Tuning a minibinder against a bacterial LprI-like protein

The target is a bacterial lysozyme inhibitor LprI-like N-terminal domain-containing protein.

Target sequence: MKCYPALLLLLATTAAQAGDDCNEPTTQAAMNICAMQDYARADAALNAAYKKLVSTLDKAQLGRLKTAQRAWIGFRDAQCDYEAGAYEGGSIAPLIHSGCLSTLTEQRTKALTALLDMP

Starting minibinder: MLSREEMDRLLASGNFENIVYILEENVKALGSLSKSQFADLFRYIGEKLGIPLNSPSFEKIIKAALRRVGVSSEDTKEIAAEVQSA

All structures and binding effects described here are computed predictions, not laboratory measurements.

Would an Arg67Tyr variant be preferred over the starting design for engaging the target? No, the original is predicted to bind far better. Arg67, in the binder's fourth helix, lies against Glu24 and Thr26 in a target loop and hydrogen bonds to the backbone of that loop's Pro25. The tyrosine variant has no reliable placement on the target. A stiff, neutral ring may be a poor substitute for a flexible, positive side chain beside a glutamate.

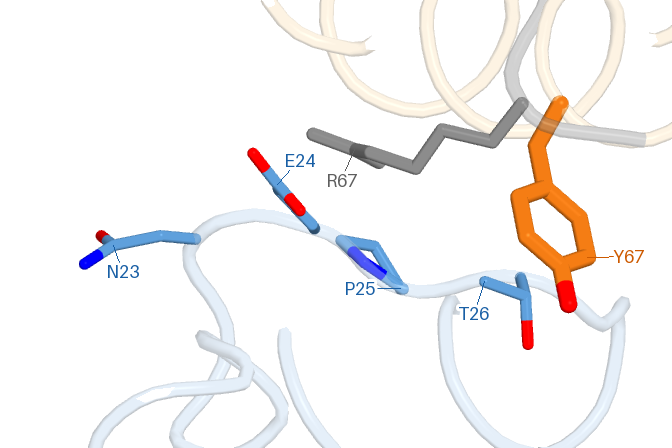
Arg67Tyr near target Asn23, Glu24, Pro25 and Thr26, with the old side chain gray, the new one orange and the target's residues blue. The close-ups each come from a single predicted structure, whose polar contacts are dashed; the description keeps to bonds found in a majority of the models.

Is binding better after Lys60Leu, or not? It's predicted to be much worse. Lys60, in the same binder helix, rests on the target's Met31, Cys34 and Ala35 and forms a salt bridge with its Asp38. Leucine keeps the nonpolar contacts but offers the aspartate nothing, which probably contributes to the drop. Other contacts rearrange too, with the binder's Phe16 slipping off the target's Thr27 and Gln28.

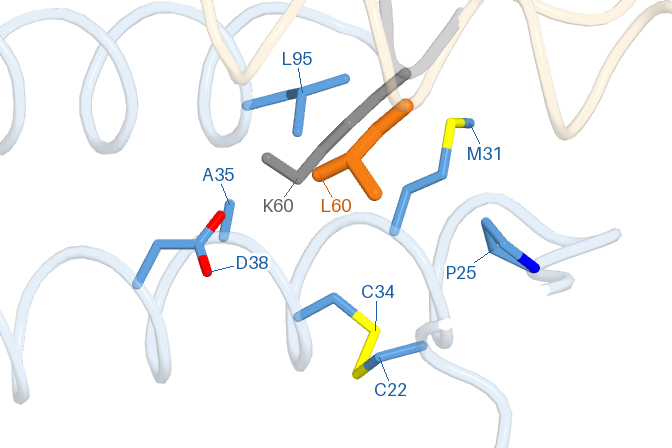
Lys60Leu with target residues including Met31, Cys34, Ala35 and Asp38.

Gain, loss or no change from Phe16Asn? A large predicted loss. Phe16, in the binder's second helix, covers the target's Thr27, Gln28 and Met31, while its backbone hydrogen bonds to target Ser91. With asparagine, the model cannot settle on a complex. The small polar amide likely fails to replace the broad nonpolar face of the ring.

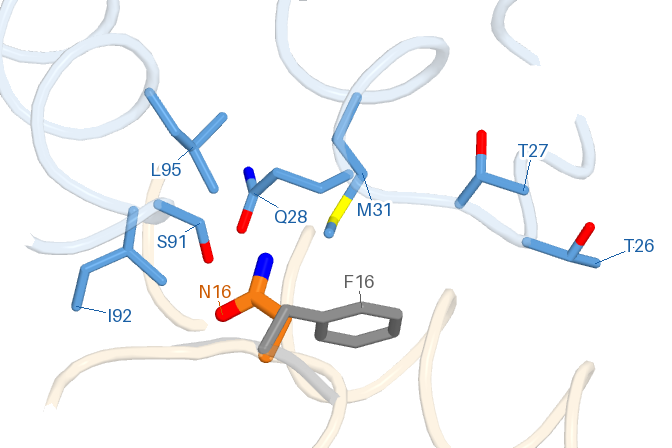
Phe16Asn, laid onto the earlier pose, near target Thr27, Gln28, Met31 and Ser91.

Suppose someone swapped in Leu49His. Would that be an upgrade? No, the model expects a severe downgrade. Leu49, in the binder's third helix, hydrogen bonds to the target's Tyr87 through its backbone, and the histidine variant has no trustworthy pose. Histidine has the same backbone atoms, so the contacts don't explain this. Perhaps a polar ring disturbs the binder's own packing.

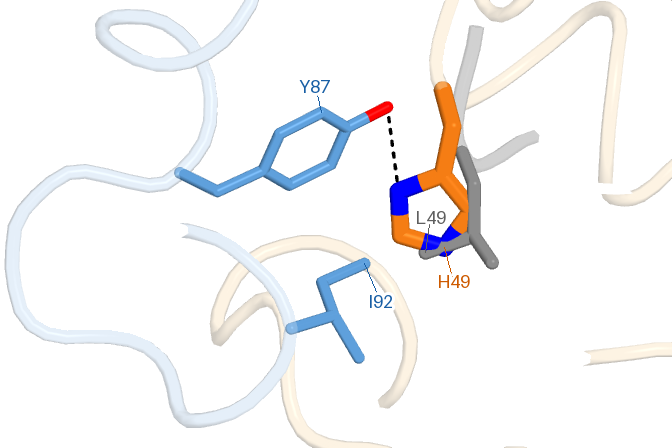
Leu49His beside target Tyr87 and Ile92.

Can I order Arg67Gln without worrying about losing binding? No, predicted binding drops steeply. Glutamine still touches the target's Glu24, but gives up arginine's contact with Thr26 and its hydrogen bond to Pro25. The binder's Phe16 also leaves target Thr27 and Gln28, and its Gly50 loses a backbone hydrogen bond to target Tyr87. Polarity alone seems insufficient without arginine's reach or charge.

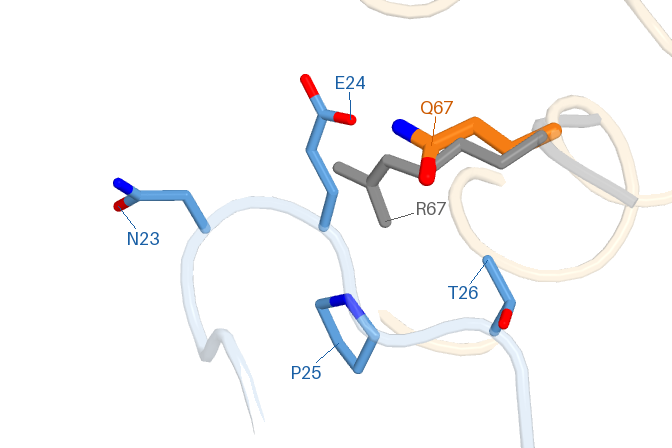
Arg67Gln alongside target Asn23, Glu24, Pro25 and Thr26.

Would a Leu49Ile variant be preferred over the starting design? Yes, it is predicted to bind better, and it becomes the working design. Isoleucine keeps the backbone hydrogen bond to the target's Tyr87. The differences lie elsewhere: the binder's Ile61 now meets target Ile92, while its Ile51 eases off Tyr87. The benefit may be indirect, with a differently branched but still hydrophobic side chain adjusting how the binder's helices sit.

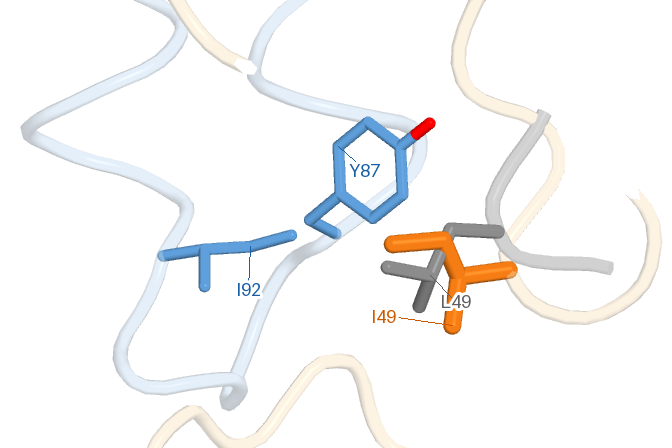
Leu49Ile beside target Tyr87 and Ile92.

Is binding better after Gly14Lys, or not? Not better; the prediction is about the same, so glycine stays. This binder loop residue makes backbone-to-backbone hydrogen bonds with the target's Ser91 and Ile92. Lysine preserves them and lays its side chain against target Tyr87 and Ile92, but the binder's Ile49 loses its hydrogen bond to Tyr87. The two effects may cancel.

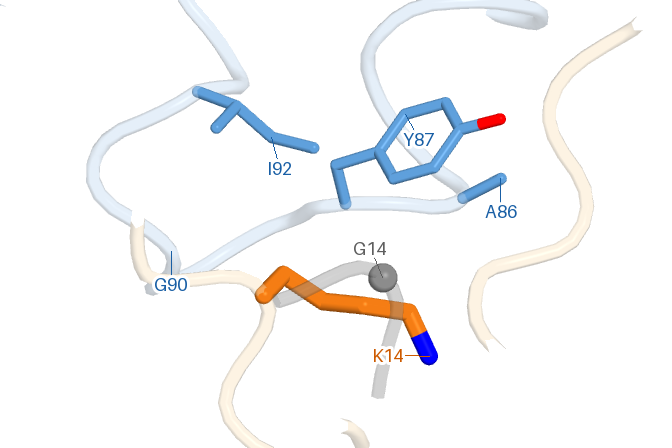
Gly14Lys near target Ala86, Tyr87, Gly90 and Ile92.

Gain, loss or no change from Ala64Phe? A heavy loss, according to the model. Ala64, on the binder's fourth helix, sits against the target's Thr26 and Met31. Phenylalanine leaves no convincing bound arrangement. Where a methyl group already reaches the target, there is probably too little room for a ring.

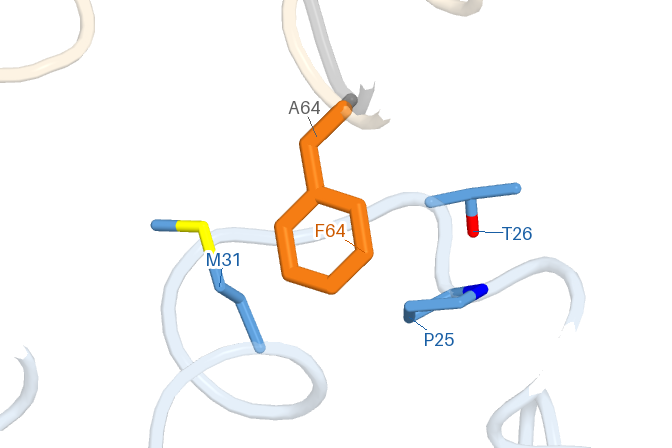
Ala64Phe facing target Pro25, Thr26 and Met31.

Suppose someone swapped in Arg67Asn. Would that be an upgrade? No, it is a predicted downgrade. Asparagine keeps the hydrogen bond to the target's Pro25 backbone and the contact with Thr26, but no longer reaches Glu24. A new contact between binder Ser57 and target Ile96 doesn't make up the difference. Tyrosine, glutamine and asparagine all remove a positive charge near Glu24, which may be their shared weakness.

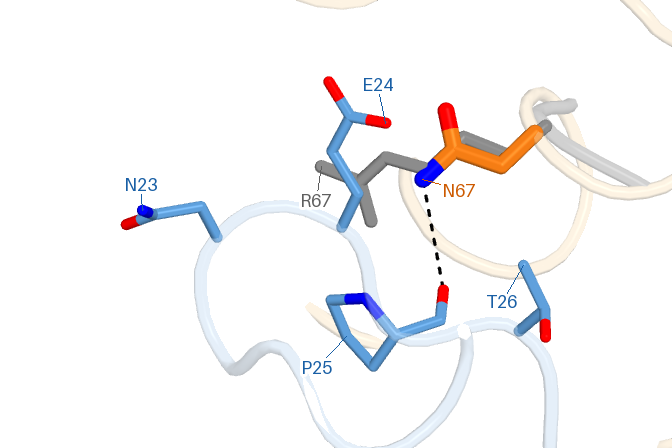
Arg67Asn alongside target Asn23, Glu24, Pro25 and Thr26.

Can I order Lys60Tyr without worrying about losing binding? Yes, binding is expected to improve, and the mutation joins Leu49Ile in the working design. Lysine was touching the target's Met31 and pairing with its Asp38. Tyrosine replaces that salt bridge with a hydrogen bond and spreads across target Met31, Ala35, Asp38, Leu95 and Gly99. Unlike leucine, it offers both nonpolar surface and a partner for the aspartate, which plausibly explains the gain.

The binder also shifts on the target. Its Gly14 lets go of target Ser91 and Ile92, and its Glu17 reaches target Thr26. Its Phe16 leaves the target's Thr27, picks up Leu95 and makes a backbone hydrogen bond to Gln28.

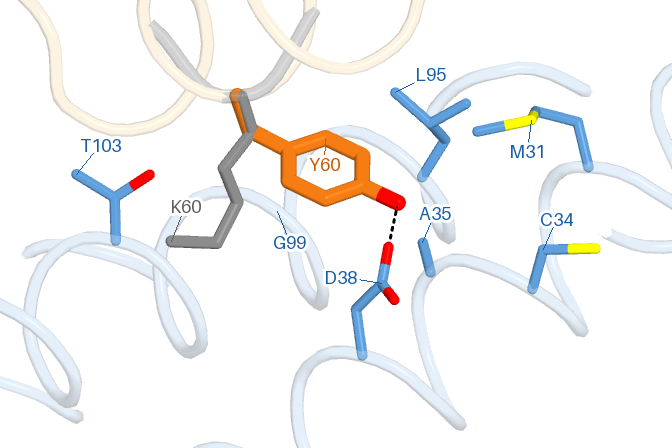
Lys60Tyr, with the old binder laid onto the new pose, among target residues including Met31, Ala35, Asp38, Leu95 and Gly99.

Would a Glu17Ser variant be preferred over the working design? No, the working design has the better predicted binding. Glu17, in the binder's second helix, rests on the target's Thr26, whereas serine touches its Met31 instead. Binder Pro56 gains target Glu83, but binder Ile61 loses target Leu95. The longer side chain may help hold the shifted pose in place.

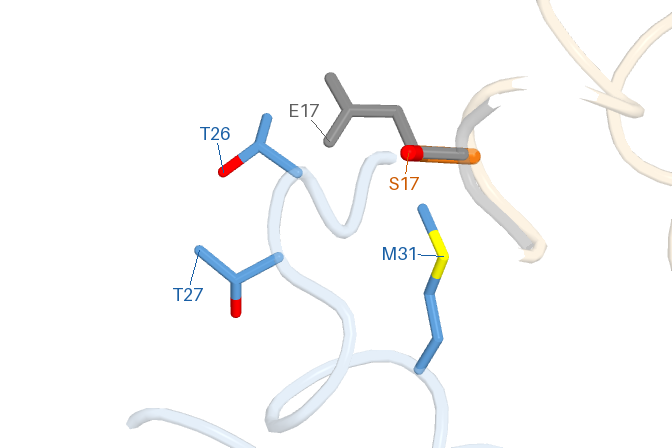
Glu17Ser near target Thr26, Thr27 and Met31.

Is binding better after Tyr60Val, or not? It's far worse in the prediction. Of tyrosine's target partners, valine keeps only Met31, and the hydrogen bond to Asp38 disappears. The binder slides toward its earlier arrangement, with its Gly14 and Phe16 bonding to target Ser91 again. This suggests that tyrosine is what supports the newer pose.

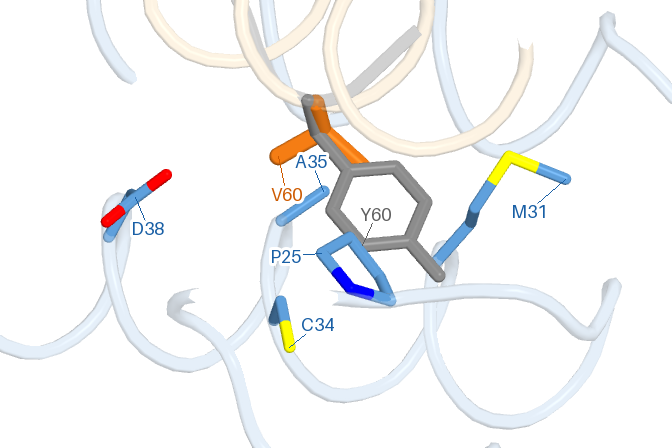
Tyr60Val, with the old binder laid onto the new pose, near target residues including Met31, Ala35 and Asp38.

Gain, loss or no change from Tyr60His? The model predicts a large loss, and finds no dependable way to seat the variant. Histidine is aromatic and can hydrogen bond, but it is shorter and more polar than tyrosine. It may be unable to cover the target's Met31 and Leu95 while also reaching Asp38.

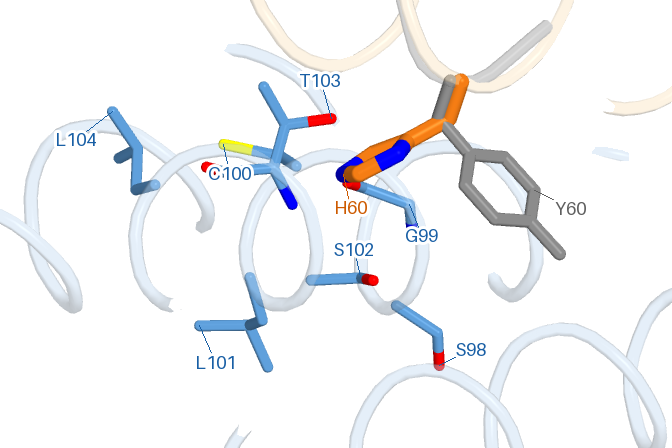
Tyr60His, laid onto the earlier pose, near the target stretch from Ser98 to Leu104.

Suppose someone swapped in Pro56Asn. Would that be an upgrade? No, a major downgrade is predicted. Pro56, early in the binder's fourth helix, nestles against the target's Cys100, Thr103 and Leu104, with a backbone hydrogen bond to Thr103. Asparagine merely grazes target Glu106, and the binder moves, regaining its old bonds to target Ser91 and Ile92. Proline's rigid, nonpolar ring likely both fits this patch and steadies the start of the helix.

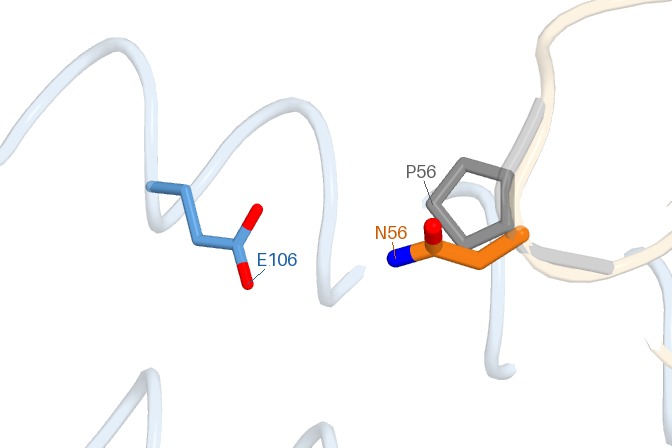
Pro56Asn, with the old binder laid onto the new pose, near target Glu106.

Can I order Ser57Ile without worrying about losing binding? No, the model expects it to weaken. The binder's Ser57 hydrogen bonds to the target's Glu83 through both backbone and side chain, and sits against target Ile96 and Cys100. With isoleucine the binder takes a different pose, in which this residue contacts target Leu95, Ile96 and Gly99. The added hydrophobic surface apparently cannot repay the lost bonds to the glutamate.

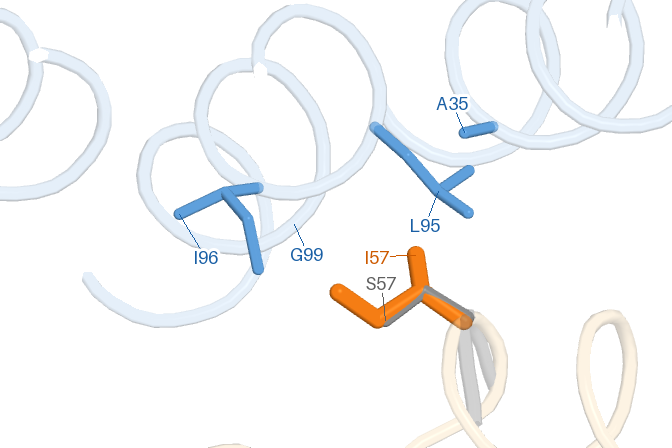
Ser57Ile, with the old binder laid onto the new pose, near target Ala35, Leu95, Ile96 and Gly99.

Would a Ser36Asp variant be preferred over the working design? No; their predicted binding is about equal, and serine stays. Position 36 is in the binder's third helix, and neither side chain makes a lasting contact with the target. The added charge is presumably too remote to matter.

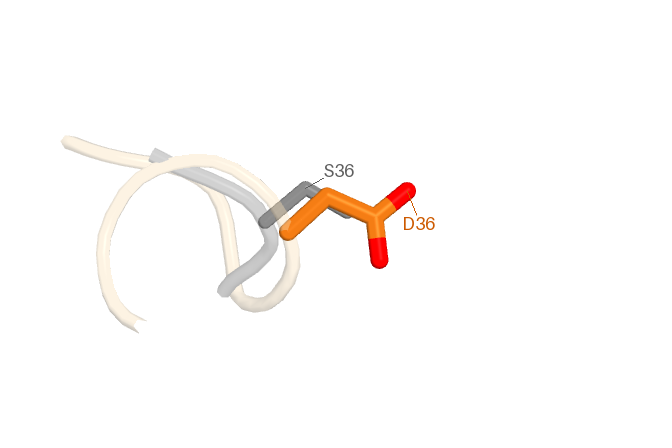
Ser36Asp, with no target residue close enough to be drawn.

Is binding better after Ile51Val, or not? It's predicted to be worse. Ile51, in the loop between the binder's third and fourth helices, only brushes the target's Tyr87 and Ile96. Valine actually sits more firmly against Tyr87, so the local contacts don't explain the decline. As with Glu17Ser, binder Pro56 gains target Glu83 while binder Ile61 comes away from target Leu95, hinting at an unhelpful change in seating.

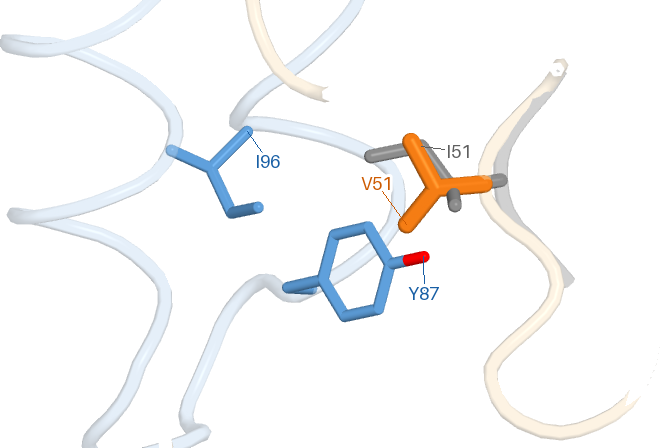
Ile51Val beside target Tyr87 and Ile96.

Gain, loss or no change from Gly14Lys, now that Tyr60 is in place? A predicted gain, and the working design takes it on. In the shifted pose, glycine has only fleeting contact with the target's Gln28 and Ile92. Lysine lies against target Tyr87, probably using its hydrocarbon stem, and the binder's Gly50 and Ile51 gain backbone hydrogen bonds to that tyrosine. Earlier, this same mutation cost a bond to Tyr87 and made no real difference. A neutral result can be worth revisiting once the pose moves.

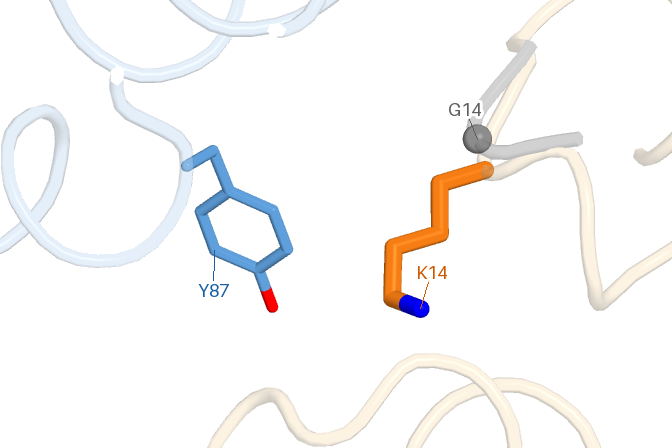
Gly14Lys beside target Tyr87.

Suppose someone swapped in Ala64Leu. Would that be an upgrade? No, the prediction is a downgrade. The binder's Ala64 now only skims the target's Met31, and leucine makes a similarly faint contact with its Leu95. Meanwhile binder Tyr60 loses Met31 and binder Ile61 loses Leu95. As with phenylalanine, the extra bulk seems to get in the way.

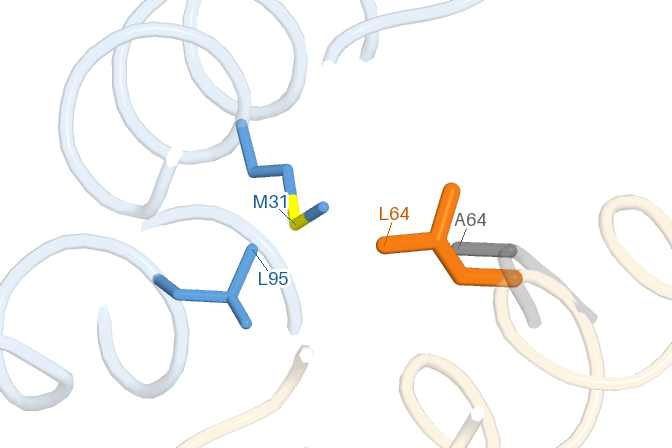
Ala64Leu near target Met31 and Leu95.

The best design overall carries Gly14Lys + Leu49Ile + Lys60Tyr. It is predicted to bind far better than the starting design, and its interface is modelled with confidence.

Final sequence: MLSREEMDRLLASKNFENIVYILEENVKALGSLSKSQFADLFRYIGEKIGIPLNSPSFEYIIKAALRRVGVSSEDTKEIAAEVQSA

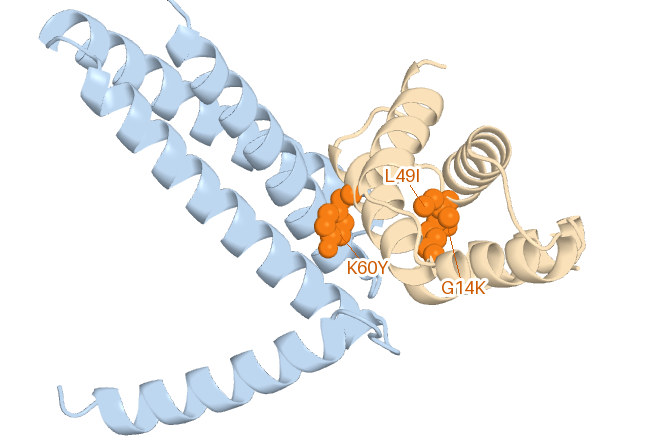
The whole final complex, with the target pale blue, the binder pale orange and the side chains that differ from the start as orange spheres.

So what does this target want? The predictions favor nonpolar cover for its Met31 and Leu95, supplied by the binder's Phe16, Tyr60 and Ile61, together with a polar partner for its Asp38. Tyrosine at binder position 60 does both jobs. Close by, the target's Cys100, Thr103 and Leu104 suit a compact, rigid proline at 56, and its Glu83 suits a small hydrogen bond donor, serine, at 57.

The target's Tyr87 is best served by lysine at binder position 14 and by the backbone of positions 49 to 51, with isoleucine preferred at both 49 and 51. Glutamate at binder position 17 lies against target Thr26 and Thr27. Long, positive side chains meet the target's acidic spots: in the final model, binder Arg67 forms a salt bridge with Asp38, Lys63 forms one with Glu106, and Arg68 contacts Glu24 and Pro25. Only the first of those positions was varied, and only before the pose shifted.

The predictions argue against bulk at binder position 64, a large hydrophobic residue at 57, and the polar replacements tried at 16, 49 and 56. They also disfavor shortening 17 or 51, removing the charge at 67, and any side chain at 60 that cannot both pack against the target and reach its Asp38.